The starting design is a nanobody that sits against armadillo repeat-containing protein 8 from Symbiodiniaceae, possibly a single domain of it. All structures and outcomes here are computed, so every statement about binding is a prediction from a modelled interface, not a measurement.

Target sequence: MLSLHSENSRVQAFGCALLQSCACNSPEMRIRIGEMGGVEAIVQAMQQDLKAANVQAFGASALQSLAMQNQDNVRRCHKLKVVDLVADAMEAHPYSLKLREFGEMLTNTIEG

Starting nanobody: EVQLVESGGGLVQAGGSLRLSCVASGIILALSENAWYRQPPGNERDWVATIFRTRTLYADSVKGRFTVSRDNAKNTLYLQMNSLEPEDTATYYCWDDRAGIWGQGTLVTVSS

Computed backbone of the complex, before any changes:
């Protein structure tokens, strides 16, 4: 889904929201999505469209749901330098309250 | 199909007030981050205000004069604009992060 539509910000934001919904409800889904490359796919979507505030906000929310109480996904986020990515996203979009909220939460989850 | 339709623009004297509306169809605004942007003649689109859940954020140039709000029962986003100044002249657009779309815009002209 995300990789097939990498230039369409609406599809990328929808894909991130779907992954967030799955991960939020199930620790097992956090594991499965992580093993299937879900963290990497979300990071790729955010990197490809830094100018799309919705992709950044939904991406940060999805990464937070995957990283919550899951150390393997936290390690994946470390490897992909997600804290730096989120900092760049928040600097580019200071007017997004959703991105601010989830970006700060995600940074704390990864570093705390 | 998702649509955002802005209305309420018009000609107003400096110091006056206008209330802009953005009626959404095909999407539930209560679940979204929404924003107002404006595009002054011959210039780029500038951010004006954001609403997410119960929180709001405003550009410095409009703080204390503009209020963003949402009526979830009517699926409508509002921008109350008071103490209007000629530099507020612009086409105003609403935006929804879940759909990743803009409305068609409504022109506000503030005469001195």
């Amino acid at each position: 889904m995300l990789s097939l539509h990498s230039e369409n910000s609406r599809v990328q934001a929808f894909g991130c929201a779907l992954l967030q919904s799955c991960a939020c409800n199930s620790p097992e889904m956090r594991i499965r999505i992580g093993e299937m490359g879900g963290v990497e796919a979300i990071v790729q979507a955010m990197q490809q469209d830094l100018k799309a505030a919705n992709v950044q906000a939904f991406g940060a929310s999805a990464l937070q749901s995957l990283a919550m109480q899951n150390q393997d996904n936290v390690r994946r986020c470390h490897k992909l330098k997600v804290v730096d990515l989120v900092a760049d996203a928040m600097e580019a979009h200071p007017y997004s309250l959703k991105l601010r909220e989830f970006g700060e939460m995600l940074t704390n989850t990864i570093e705390g | 199909e998702v649509q955002l339709v802005e209305s309420g623009g018009g000609l107003v004297q400096a110091g006056g007030s206008l209330r802009l509306s953005c009626v959404a169809s095909g999407i539930i605004l209560a679940l979204s981050e929404n924003a107002w942007y404006r595009q002054p003649p011959g210039n780029e689109r500038d951010w004006v205000a954001t609403i997410f859940r119960t929180r709001t954020l405003y550009a410095d140039s409009v703080k204390g004069r503009f209020t963003v709000s949402r009526d979830n029962a009517k699926n409508t986003l509002y921008l109350q604009m008071n103490s209007l100044e000629p530099e507020d002249t612009a086409t105003y657009y609403c935006w929804d992060d879940r759909a990743g779309i803009w409305g068609q815009g409504t022109l506000v002209t503030v005469s001195s």

Residues are numbered sequentially along each chain, not by an antibody scheme. The binder's CDR1 and CDR2 meet the target's Y95–S96 loop and the following helix, which carries L97, K98 and E101. Binder framework residue W47 rests on target Y95, while CDR3 reaches target N54 and F58. Each mutant is compared with the parent, the best design so far.

Problem: The binder's CDR3 residue D97 forms a salt bridge with target K98, lies against F58 and hydrogen-bonds to N54 through its backbone. What does D97N do?

Solution: Computed binding goes down sharply, and no reliable pose emerges. Asparagine keeps the size of aspartate but lacks its charge, so the missing salt bridge is the likely cause.

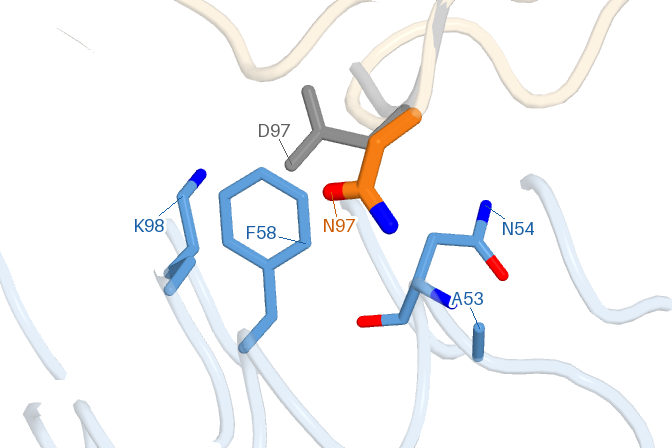
D97N is overlaid on the parent's pose near target A53, N54, F58 and K98, with the old side chain gray, the new one orange and target residues blue. The close-ups each come from a single predicted structure, whose polar contacts are dashed; the text follows the consensus of the predictions, so the two can differ.

Problem: In CDR2, binder T50, F52 and L57 all contact target L97, and T50 hydrogen-bonds to the backbone of target Y95. In CDR3, A99 grazes target R10. How do T50L, F52Y, L57Y and A99R fare together?

Solution: The modelled interface deteriorates severely, leaving the binder's placement uncertain. Leucine cannot make threonine's side-chain hydrogen bond, and arginine may repel target R10, but no substitution can be singled out.

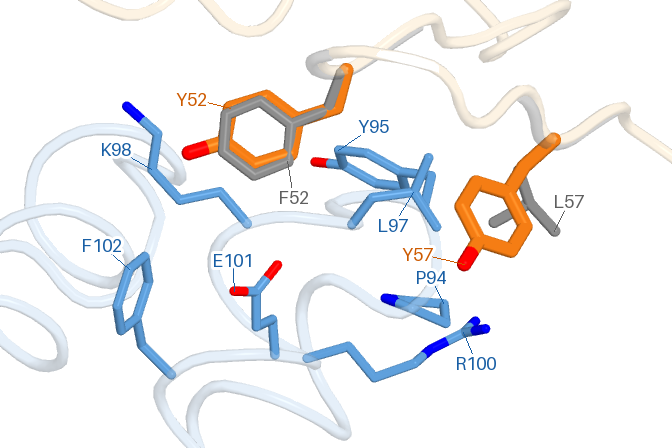
F52Y and L57Y are overlaid on the parent's pose near target Y95, L97, K98 and E101.

Problem: The binder's CDR1 residue E33 hydrogen-bonds to target S96 and the backbone of L97 and K98, while binder G100 brushes target R10 and N54. What follows from E33A, T50Y, F52Y and G100W?

Solution: The combination is computed to be highly unfavorable and yields no dependable pose. It removes E33's hydrogen-bonding group and adds bulk elsewhere, and either could be responsible.

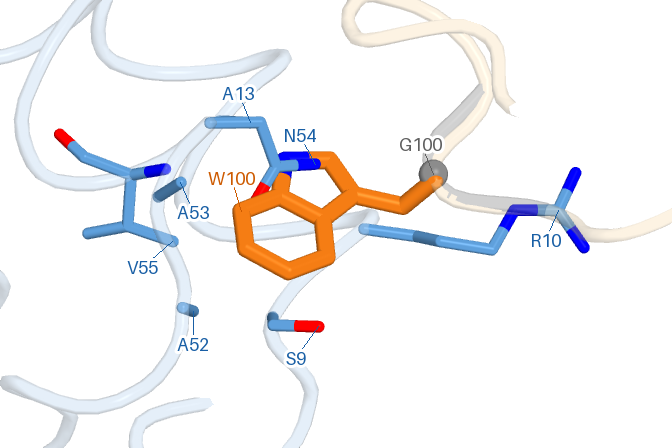
G100W is overlaid on the parent's pose near target R10, A53 and N54.

Problem: Binder F52 lies on target L97 and K98, binder L57 on target Y95 and L97, and binder W95 on target N54. What happens with F52R, L57F, W95Y and G100D?

Solution: Computed binding falls steeply, and the model cannot settle on an arrangement. A positive charge beside target K98 is one plausible problem among several simultaneous changes.

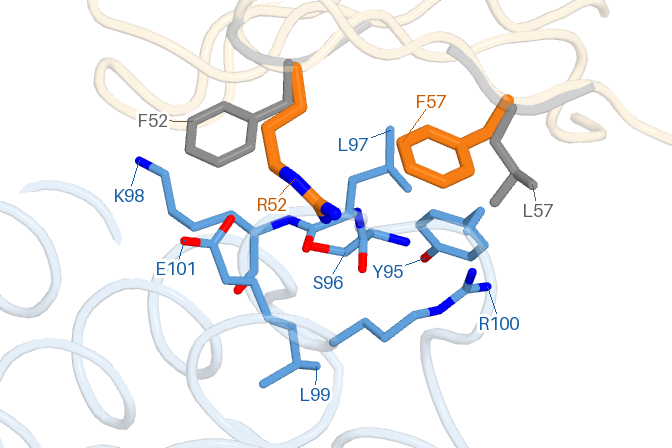
F52R and L57F are overlaid on the parent's pose near target Y95, L97, K98 and E101.

Problem: Like T50 and F52, binder R55 contacts target L97, and it also pairs with E101. Binder I101 just reaches target R10. What is the effect of T50S, F52D, R55Y and I101L?

Solution: The modelled interface deteriorates greatly, with no trustworthy pose. Losing a salt bridge along with nonpolar cover for target L97 could explain this, although the effects cannot be separated.

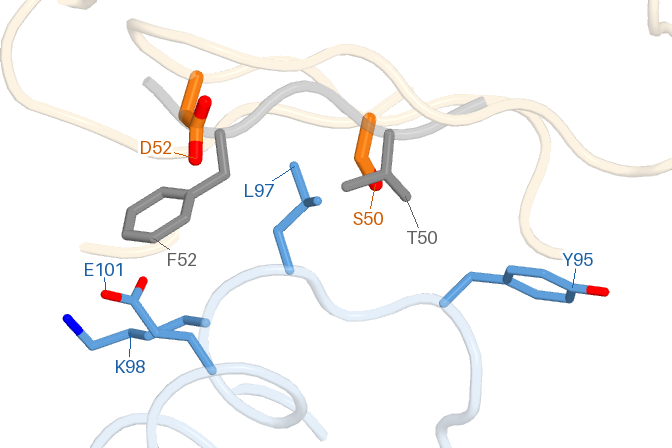
F52D and T50S are shown with target Y95, L97, K98 and E101.

Problem: Binder D97 sits by target N54 and F58 and pairs with K98. How does D97W compare?

Solution: It is computed to be strongly unfavorable, and the pose is unresolved. Tryptophan and asparagine differ greatly in shape but are both neutral, suggesting that this parent depends on an acidic partner for target K98.

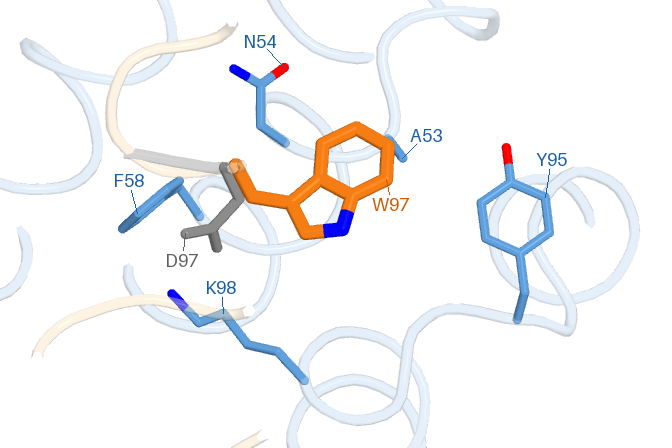
D97W is overlaid on the parent's pose near target N54, F58, Y95 and K98.

Problem: Binder E33 hydrogen-bonds along target S96, L97 and K98. What does E33G do on its own?

Solution: Computed binding drops a long way, with no convincing placement. Glutamate probably anchors the start of the target helix, where exposed backbone NH groups suit a carboxylate. Glycine offers no replacement.

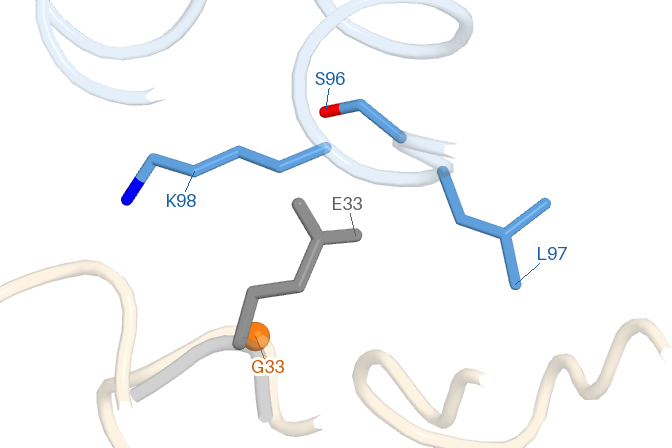
E33G is shown with target S96, L97 and K98.

Problem: Binder L57 nestles against target Y95 and L97. What comes of L57R?

Solution: The modelled interface deteriorates drastically, and its geometry is uncertain. A long, positive side chain may fit poorly here, with target R100 and binder R55 nearby.

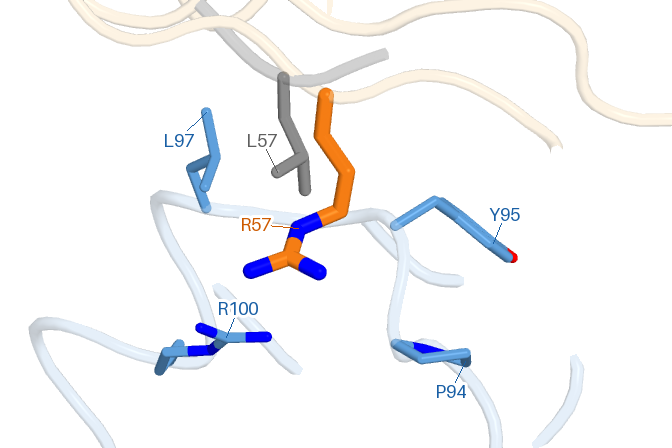
L57R is shown with target P94, Y95, L97 and R100.

Problem: Binder R53 forms a salt bridge with target E101, and binder R98 leans on target F58. Binder T56 and A99 only skim target L97 and R10, respectively. How do R53I, T56I, R98G and A99G perform?

Solution: The set is computed to be very unfavorable, without a reliable pose. The lost salt bridge may matter, as may the flexibility that adjacent glycines bring to CDR3.

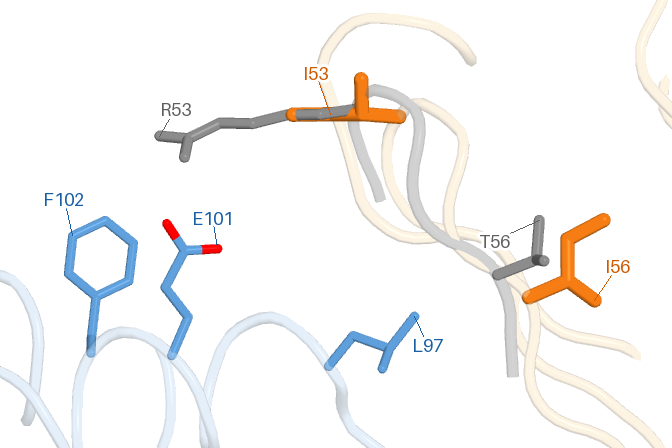
R53I and T56I are shown with target L97, E101 and F102.

Problem: Binder F52 covers target L97 and K98, while binder T54 has no consistent contact. In CDR3, R98 meets target F58 and A99 grazes target R10. What results from F52W, T54D, R98D and A99N?

Solution: Computed binding goes up, and this mutant becomes the parent. Binder W52 keeps the old contacts and extends to target E101 and F102. Binder D98 lies on target F58, hydrogen-bonds through its backbone to N54 and takes over the salt bridge to K98. Binder D97 gives up that bridge and F58 and now meets target A53, while binder W95 leaves target N54. Binder D54 still lacks a steady contact, and N99 touches the target only lightly. Broader packing and a better-placed charge are plausible reasons, but neither is tested alone.

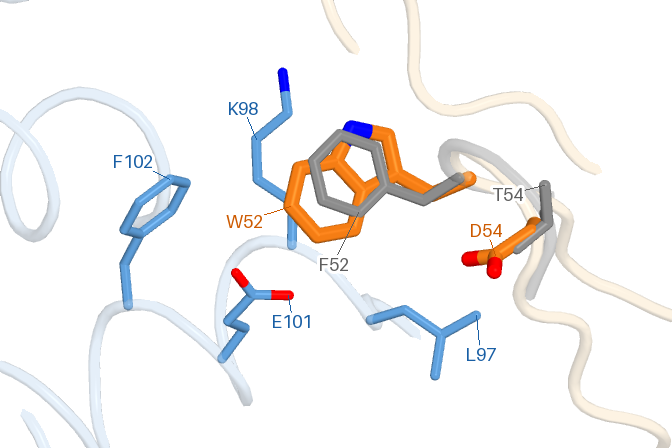
F52W and T54D are shown with target L97, K98, E101 and F102.

Problem: In this parent, the binder's CDR3 residue G100 has only a glancing contact with target N54. What does G100A do?

Solution: The modelled interface improves, and A100 is carried forward. It lightly touches target S6, S9, R10 and N54. These faint contacts hardly explain the gain; alanine may instead steady the loop.

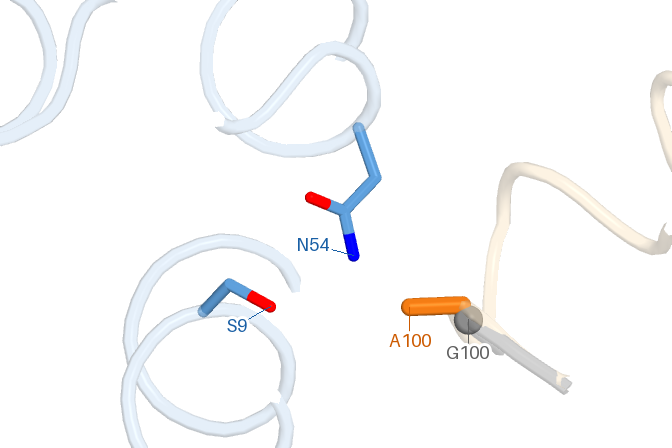
G100A is shown with target S9 and N54.

Problem: Binder R55 rests on target L97 and pairs with E101, but also lies near the like-charged R100. What changes with R55K?

Solution: Computed binding holds about level, so the parent stays. Lysine keeps the salt bridge but loses both the L97 contact and the close approach to R100, effects that may offset each other.

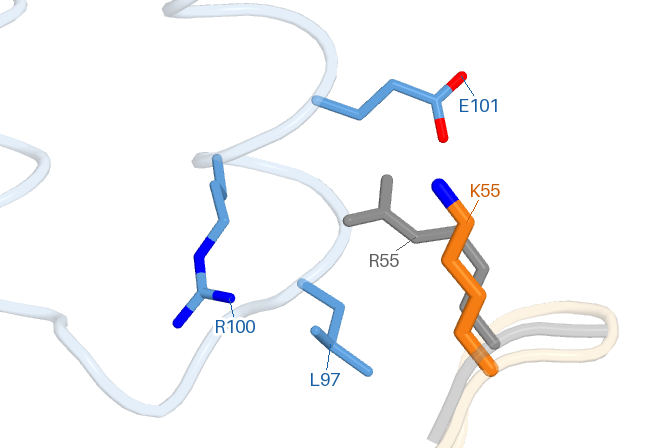
R55K is shown with target L97, R100 and E101.

Problem: At the end of CDR3, binder I101 brushes target R10. How does I101V fare?

Solution: It is computed to be roughly neutral and is not kept. Valine makes the same light contact, suggesting that isoleucine's extra carbon adds little.

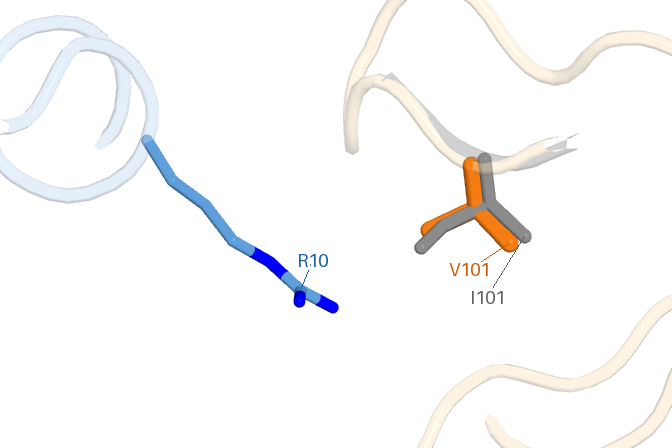
I101V is shown with target R10.

Problem: Binder D97 now lies against target A53 and N54. What is the effect of D97Y?

Solution: The substitution is computed to be favorable and joins the parent. Tyrosine keeps the contact with target A53 and trades N54 for S96. The earlier neutral replacements removed the partner of target K98. With binder D98 filling that role, position 97 is probably free to use a ring for packing.

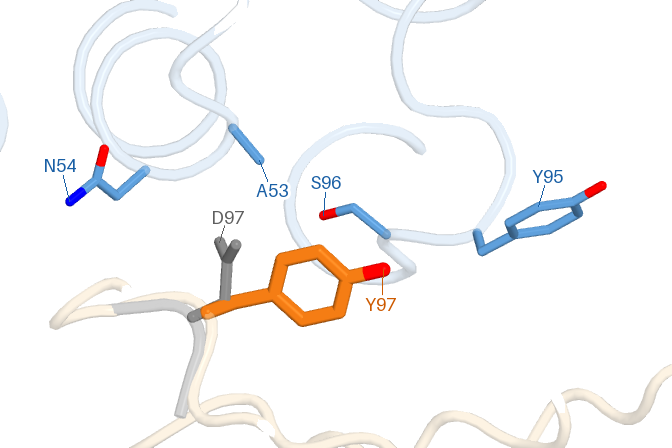
D97Y is shown with target A53, N54, Y95 and S96.

Problem: Binder L57 now contacts just L97 on the target. What happens with L57N?

Solution: The modelled interface is essentially unchanged, and leucine stays. Asparagine still meets target L97. Given arginine's result in the starting design, modest size and neutrality may matter more here than hydrophobicity.

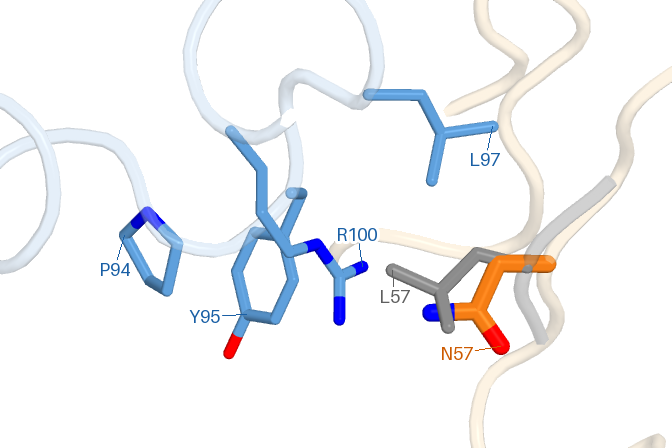
L57N is shown with target P94, Y95, L97 and R100.

Problem: In the current parent, binder I101 sits against target R10. What does I101L do?

Solution: Computed binding stays much the same, and isoleucine is retained. Leucine has no lasting target contact, but binder A100 gains a backbone hydrogen bond to target R10, which may compensate.

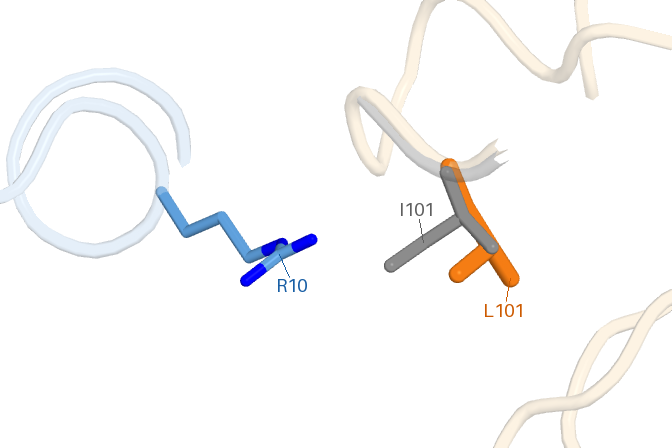
I101L is shown with target R10.

The best design overall carries F52W, T54D, D97Y, R98D, A99N and G100A. Its predicted binding is far better than that of the starting design, and its interface is modelled with confidence.

Final nanobody: EVQLVESGGGLVQAGGSLRLSCVASGIILALSENAWYRQPPGNERDWVATIWRDRTLYADSVKGRFTVSRDNAKNTLYLQMNSLEPEDTATYYCWDYDNAIWGQGTLVTVSS

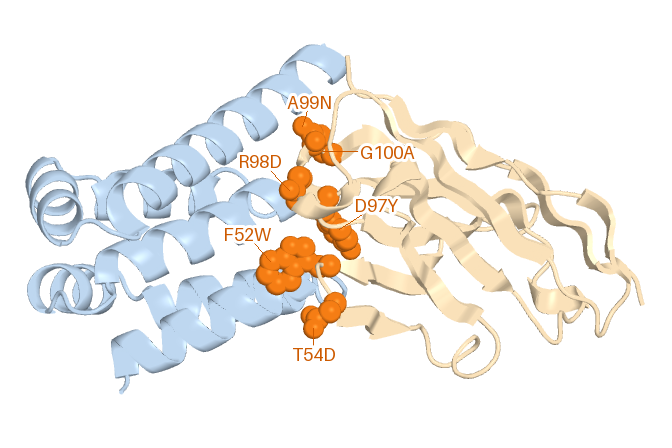
The final complex shows the target in pale blue and the binder in pale orange, with side chains that differ from the start as orange spheres.

The predictions favor a binder that grips the target from Y95 to F102 with matched charges and nonpolar cover. Binder E33 supplies a carboxylate for target S96 and the adjoining backbone, while binder T50 and W47 hold target Y95. Target K98 calls for an acidic partner, here binder D98, and target E101 for basic ones, here binder R53 and R55, with lysine serving equally at 55. The best design also spreads a large aromatic, W52, across target L97, K98, E101 and F102, though that substitution is never isolated.

In CDR3, the predictions favor alanine over glycine at 100, and tyrosine at 97 once D98 pairs with target K98. Binder N99 reaches target R10 through a backbone hydrogen bond, and position 101 accepts isoleucine, valine or leucine. They disfavor removing the side chain of binder E33, placing arginine at binder position 57, and leaving target K98 without an acidic partner.